# Shaping a nanobody against KhpA

The starting design is a 115-residue nanobody modelled against the RNA-binding protein KhpA from Armatimonadota. Residues are numbered sequentially along each chain, without an antibody numbering scheme.

Target: MSAEPTSPNEDPVAGLLLCIVRGIVDQPDRVELRSIDHGSETSYEVAVAQEDLGKVIGRQGRVANALRQAARAAAMPTRRRVQVEIVS

Starting binder: QVQLQESGGGLVQAGGSLRLSCAVSGITFSDLELYWYRQAPGKQRELVAIIFRRGTTYYADSAKGRFTISRDNTKNTVYLQMDNLKPEDTAVYYCNAKDQYDDYWGQGTQVTVSS

Co-folded model of the target and the binder:
């Protein structure tokens, strides 16, 4: 799993989301992540190529749900609330 | 108490249209991702469409080009416009709302497409 120059502030949640999403899409170089702090909550916007949107959502939405749960787990040591939004 | 109330199902002839609605109360609607699922008799529940908080939409292959998901944050309601309906679309359709930590489900509305 390689470090990405666009990882925001070496945030473990951001790093995990980027690693997973780049591993499952056909165009990993088009994956971007923005993190936005709202005080006690951090929002992660994961942008993917439109052609890869279905891969990030997965059958029955299972991949999107798994990404959300992984972000929650990665955020547990900091006790921060997190939100994951998939955009294209 | 979070409540999801579907409406708009019914019997329609093949080639016809229906608009499903799901009214949500008891939670901040603008924080929700909204999903439509369906389940035909003897089949697993399958995803039909998603609308994310910021408006990105996703459609299963069976729905592309025929179905449109939309949301009205002033009415706390998500919609599924279903056009050119086929007998294969016959199913119970479920509204599902997700926030970061919880799932909420409606009780479902029956859609029956006659040939």
């Amino acid at each position: 799993m390689s470090a990405e120059p666009t990882s925001p502030n070496e945030d473990p949640v951001a790093g995990l989301l980027l690693c997973i999403v780049r591993g499952i899409v056909d165009q990993p170089d088009r994956v971007e992540l923005r993190s936005i702090d709202h005080g006690s909550e951090t929002s992660y916007e994961v942008a993917v190529a439109q052609e890869d949107l279905g891969k990030v959502i997965g059958r029955q939405g299972r991949v999107a749900n798994a990404l959300r749960q992984a972000a929650r787990a990665a955020a547990m040591p900091t006790r921060r609330r997190v939100q994951v939004e998939i955009v294209s | 108490q979070v409540q999801l109330q579907e409406s708009g199902g019914g019997l329609v002839q093949a080639g016809g249209s229906l608009r499903l609605s799901c009214a949500v109360s008891g939670i901040t609607f603008s924080d929700l991702e909204l999903y439509w699922y369906r389940q035909a008799p003897g089949k697993q529940r399958e995803l039909v469409a998603i609308i994310f908080r910021r408006g990105t939409t996703y459609y299963a292959d069976s729905a592309k080009g025929r179905f449109t998901i939309s949301r009205d944050n002033t009415k706390n309601t998500v919609y599924l416009q279903m056009d050119n309906l086929k007998p294969e679309d016959t199913a119970v359709y479920y509204c599902n709302a997700k926030d970061q930590y919880d799932d909420y489900w409606g009780q479902g509305t029956q859609v029956t497409v006659s040939s």

The binder's CDR2 spans a helical patch on the target (L53, G54, I57) and a strand carrying Q83, E85 and I86. CDR3 lies near target R72, R81 and V82, CDR1 reaches R68, and framework residues hold Q60 in a target loop.

All structures and binding effects here are computed, not measured. Each variant is made from the best design so far, the incumbent, and compared with it.

## CDR2 against helix and strand

The first mutation, Y58W, replaces a binder tyrosine resting on target L53, G54 and I57. The variant is predicted to gain affinity and becomes the incumbent. Tryptophan touches the same residues, and binder R45 gains a backbone hydrogen bond to target Q60. The broader ring probably covers more of the flat surface that glycine leaves on the helix.

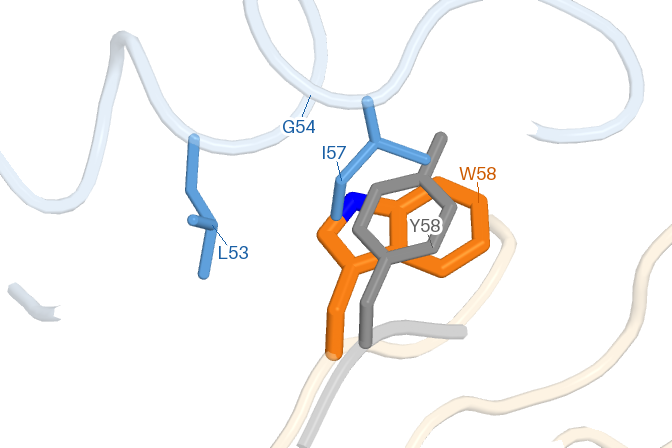
Y58W beside target L53, G54 and I57, with the old side chain gray, the new one orange and target residues blue. The close-ups each come from a single predicted structure, whose polar contacts are dashed; only those that persist from model to model count as bonds in the text.

F52I changes the binder phenylalanine lying against target I57 and I86. Predicted binding falls sharply. No reliable pose emerges, suggesting that hydrophobicity alone cannot replace the ring's reach between helix and strand.

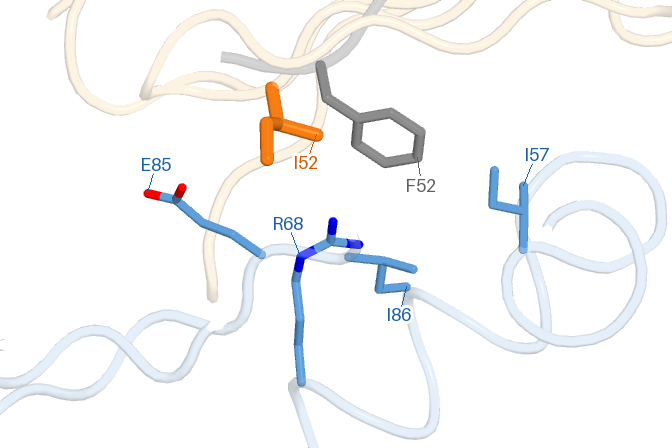
F52I with target I57, R68, E85 and I86.

R54K shortens a binder arginine that forms a salt bridge with target E45 and a backbone hydrogen bond with E85. With lysine installed, the design is expected to be a superior binder, and it is carried forward. Both interactions survive, with added packing against E45. Lysine may fit more neatly, though the contacts differ little.

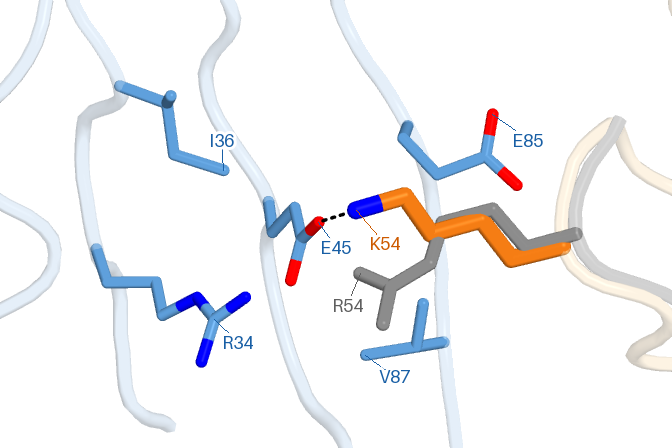
R54K with target R34, I36, E45, E85 and V87.

I50M/R53H alters two binder residues: I50 touches target I57, while R53 lies along Q83 and pairs with E85. The variant is predicted to engage the target far less strongly than the incumbent. It has no dependable pose, and neither mutation can be blamed individually.

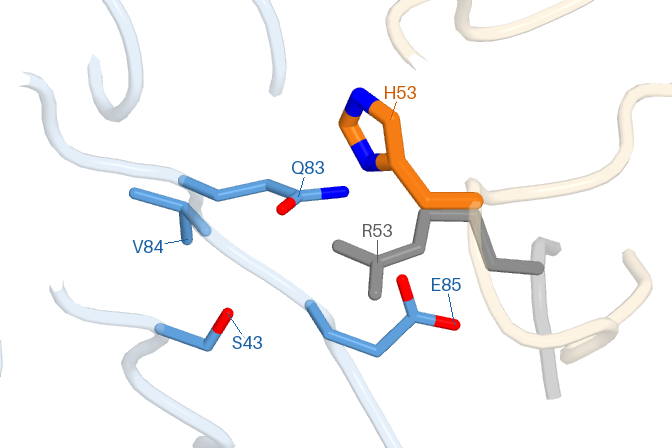
R53H with target S43, Q83, V84 and E85.

W58T exchanges the binder ring over target L53, G54 and I57 for a small polar side chain. In the prediction, this seems to hurt binding badly. The complex cannot be placed with confidence, plausibly because threonine covers much less of the helix than tyrosine or tryptophan.

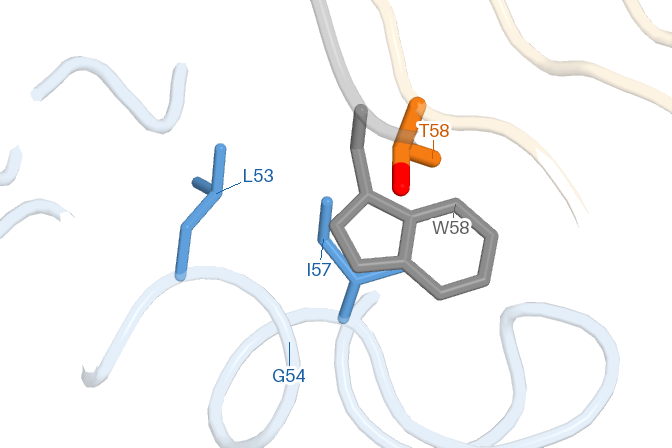
W58T with target L53, G54 and I57.

## CDR2, CDR3 and the neighboring CDR1

F52N/Q100K replaces the binder's ring on target I57 and I86, and its glutamine on V82 and Q83. The variant roughly keeps its predicted affinity, and the incumbent stays. The pose, however, is different: N52 meets target C19 and G23, while K100 grazes V63. This tie therefore does not show that the original site tolerates asparagine.

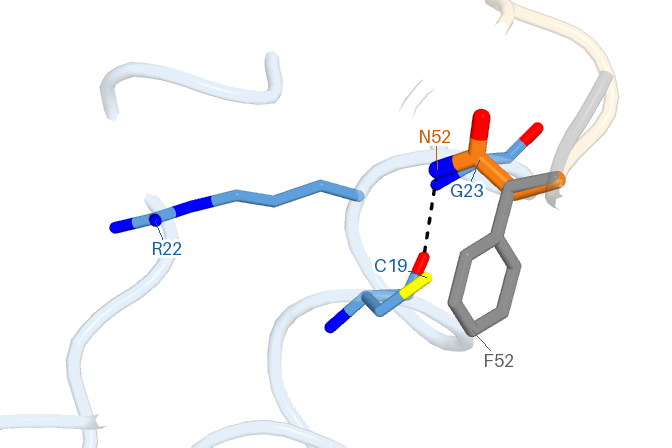
F52N with target C19, R22 and G23, the old binder overlaid on the new pose.

I50P puts proline where the binder's isoleucine leans on target I57. Computed binding goes up, making this the incumbent. Proline only brushes I57, but binder T56 now rests against target L53. A subtle reshaping of CDR2 may be responsible, since proline's own contact explains little.

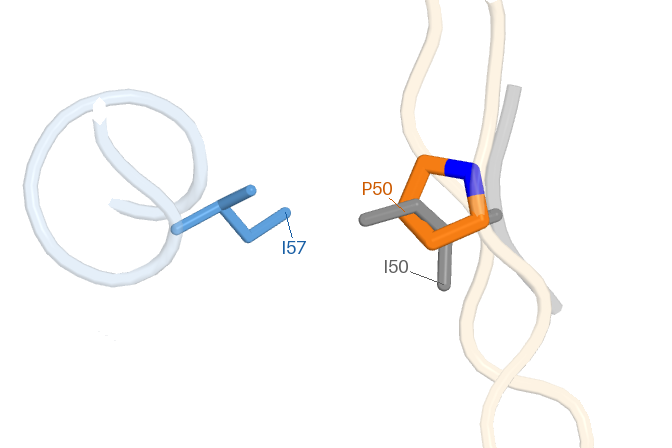
I50P with target I57.

Q100R changes a binder glutamine that hydrogen-bonds to the backbone of target R68 and V84 and touches V82 and Q83. The model makes this an equivalent binder, so it is not adopted. Arginine forms a salt bridge with target E41, but loses those hydrogen bonds and approaches the positive R81. Gains and costs may cancel.

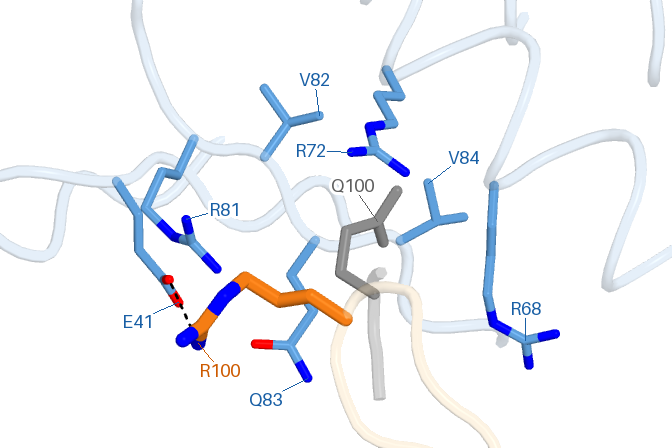
Q100R with target E41, R68, R72, R81, V82, Q83 and V84.

E33Q/Q100R repeats that mutation and also neutralizes binder E33, which pairs with target R68 but lies near the negative E85. The variant is predicted to engage the target more strongly, and both mutations are kept. Q33 hydrogen-bonds to target E85 and the V84 backbone, while binder F52 gains contact with E85. Because Q100R alone is neutral, E33Q appears to make the difference, probably by turning repulsion into hydrogen bonding.

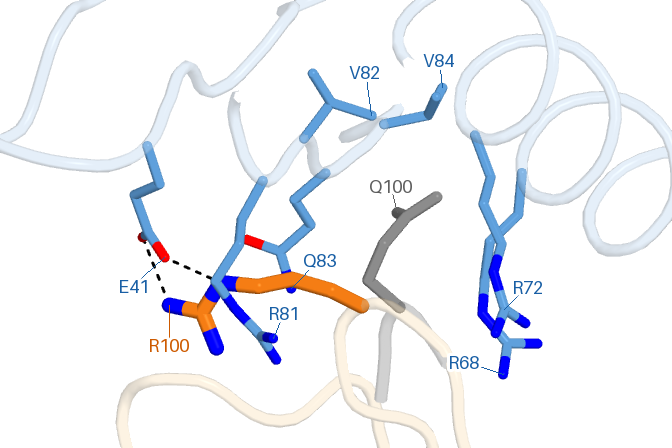
Q100R in the double variant, with target E41, R68, R72, R81, V82, Q83 and V84.

F52M substitutes a flexible chain for the binder ring now touching target I57, E85 and I86. This looks very damaging to predicted binding. As with isoleucine, no trustworthy pose is found, so this binding mode seems to depend on the ring's shape.

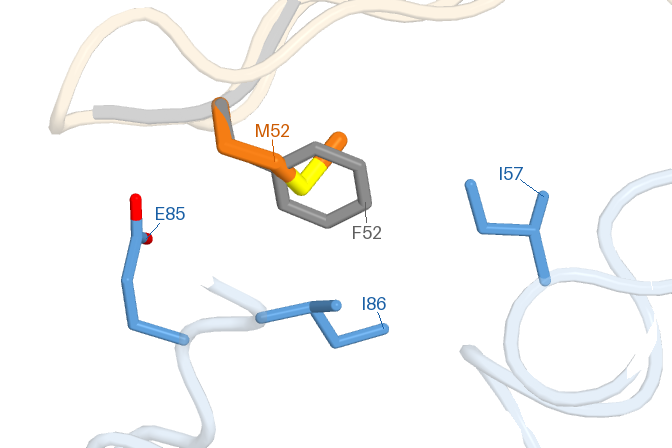
F52M overlaid on the earlier design's pose, with target I57, E85 and I86.

## CDR3 and the target's arginines

R53I/T57M/R100I/Y101L changes four binder residues. R53 hydrogen-bonds to target S43, Q83 and E85, and T57 skims target L53. R100 pairs with target E41 near R81, while Y101 touches R72, R81 and V82. The variant gains predicted affinity and becomes the incumbent.

Binder I53 retains the backbone bond to target E85, and M57 remains peripheral. I100 lies against target E41 and R81 through Q83, L101 touches R81, and both make backbone hydrogen bonds with R72. Packing without charge repulsion may suit this surface, but no single mutation can take the credit.

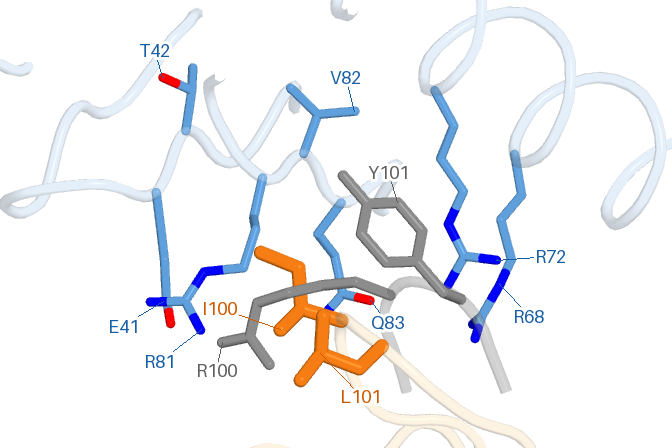
R100I and Y101L with target E41, T42, R68, R72, R81, V82 and Q83.

D103N removes the charge from a binder aspartate paired with target R68. Modelled binding drops steeply. Asparagine finds no lasting partner, and contacts between binder D102 and target R68 and between binder Y37 and target Q60 also lapse. Since the side chains are similar in size, charge is the likely requirement.

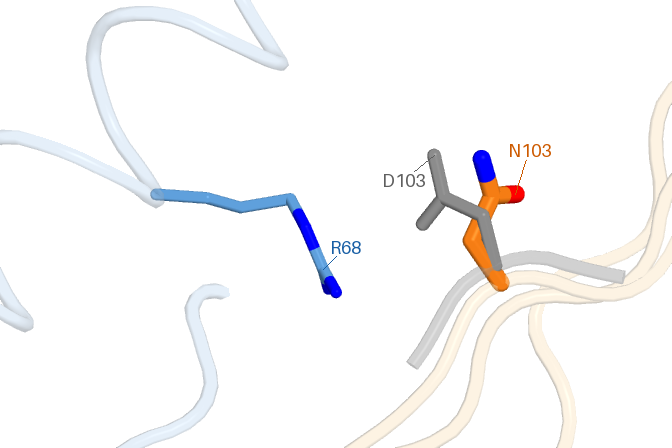
D103N with target R68.

L101Q makes a polar residue of the binder leucine that touches target R81 and bonds through backbone to R72. The result is expected to bind equivalently, and leucine stays. Glutamine preserves both contacts and adds a hydrogen bond to R81, which may merely repay the cost of shedding water.

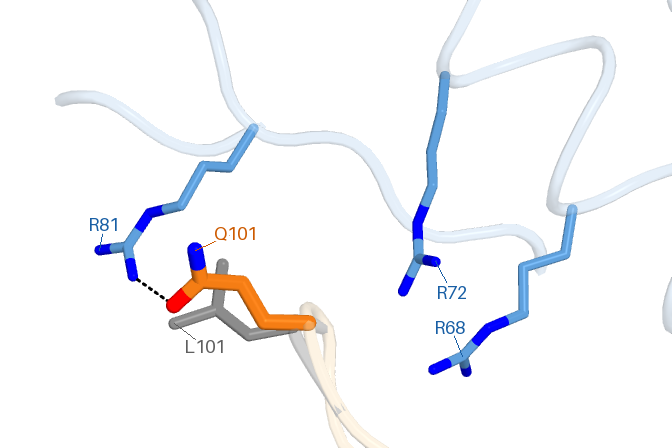
L101Q with target R68, R72 and R81.

T56S/D99V/I100F/D103F alters binder T56, which contacts target L53 and I86; I100, which lies along the R81 strand; and D99 and D103, which both hold R68. The variant is predicted to engage the target much less strongly. No convincing pose results. Losing the D103 charge could suffice, given D103N, but the other mutations may contribute.

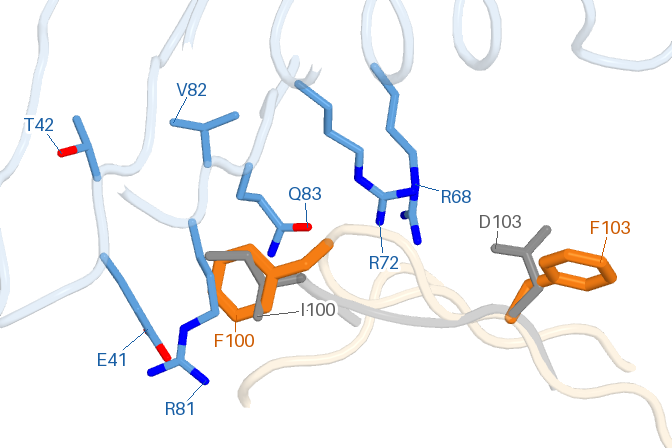
I100F and D103F overlaid on the earlier design's pose, with target E41, T42, R68, R72, R81, V82 and Q83.

## Charges along the target strands

Q33E restores the binder's original glutamate where glutamine hydrogen-bonds to target V84 and E85. The reversal appears to hurt predicted binding severely. The salt bridge to target R68 returns, but so does the like charge beside E85. Those hydrogen bonds disappear, and binder F52 and I53 stop packing against E85. This single mutation supports the view that a neutral amide is worth more here than the salt bridge.

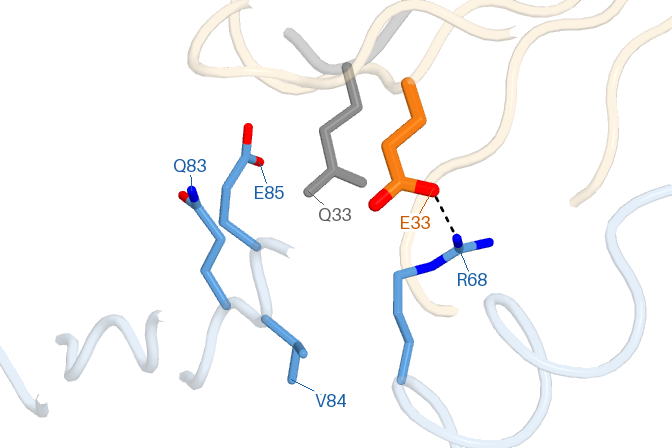
Q33E with target R68, Q83, V84 and E85.

F52R/K54R replaces the binder ring on target I57, E85 and I86, along with the lysine paired with E45. The variant loses a great deal of predicted affinity and has no credible pose. Earlier designs dock with R54, so F52R is the likelier cause, though it is not tested alone.

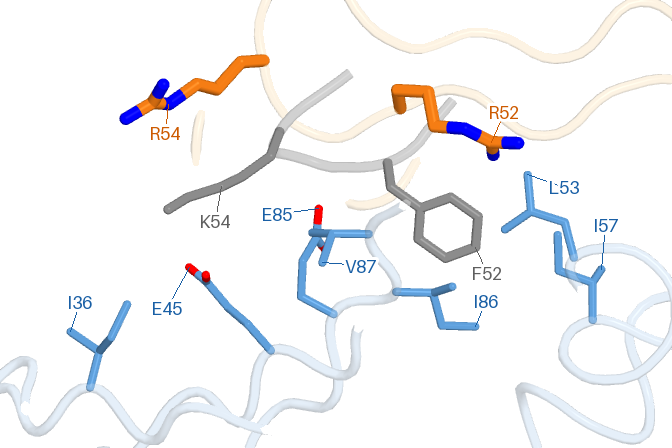
F52R and K54R overlaid on the earlier design's pose, with target I36, E45, L53, I57, E85, I86 and V87.

I53T/I100D replaces two binder isoleucines, one against target E85 and the other against E41 and R81 through Q83. Predicted binding goes down, and the incumbent stands. T53 adds a hydrogen bond to target E85. D100 pairs with R81, but sits near the negative E41 and loses contact with V82 and R72. With opposite charges flanking position 100, either charge there may bring a penalty, although the two mutations are not separated.

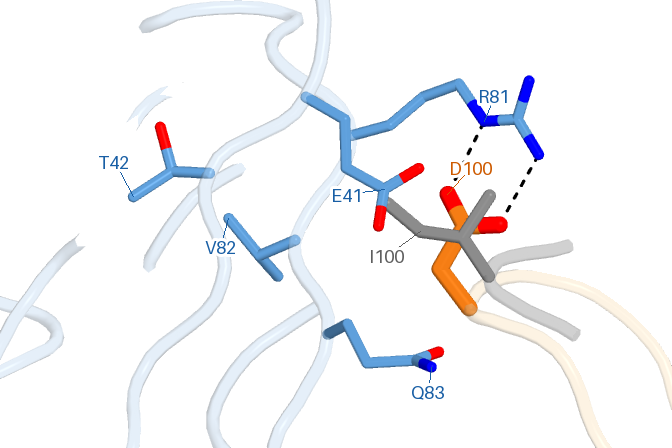
I100D with target E41, T42, R81, V82 and Q83.

## What the target asks of a binder

The best design carries E33Q/I50P/R53I/R54K/T57M/Y58W/Q100I/Y101L. It is predicted to bind far better than the starting design, with a confidently modelled interface.

Final binder: QVQLQESGGGLVQAGGSLRLSCAVSGITFSDLQLYWYRQAPGKQRELVAPIFIKGTMWYADSAKGRFTISRDNTKNTVYLQMDNLKPEDTAVYYCNAKDILDDYWGQGTQVTVSS

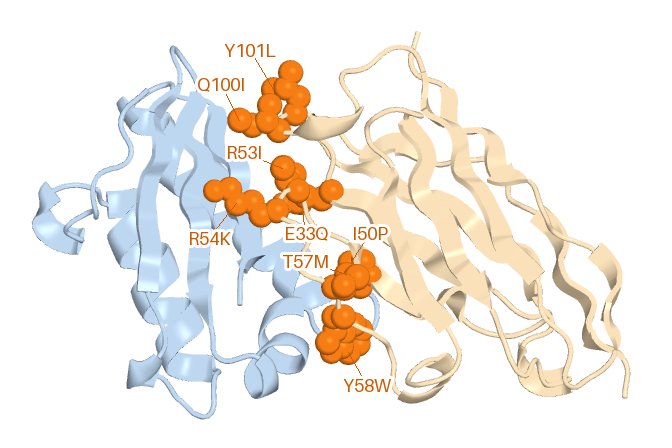
The final complex, with the target pale blue, the binder pale orange and side chains that differ from the start as orange spheres.

The predictions favor two aromatic anchors on the binder: tryptophan at 58 over target L53, G54 and I57, and phenylalanine at 52 between target I57 and I86. Proline is preferred to isoleucine at binder position 50, and framework Y37 and L47 sit against target Q60.

Among polar contacts, they favor binder D103 opposite target R68, K54 opposite E45, and a neutral Q33 beside V84 and E85. Binder positions 53 and 54 hold target E85 through backbone hydrogen bonds. Isoleucines at binder 53 and 100 fit well, though their individual value is unresolved, and position 101 accepts leucine or glutamine.

The changes to avoid are removing either aromatic ring, neutralizing binder D103, and placing an acid at binder position 33. On this surface of mixed charges, a new salt bridge brings no predicted gain when it also puts like charges side by side.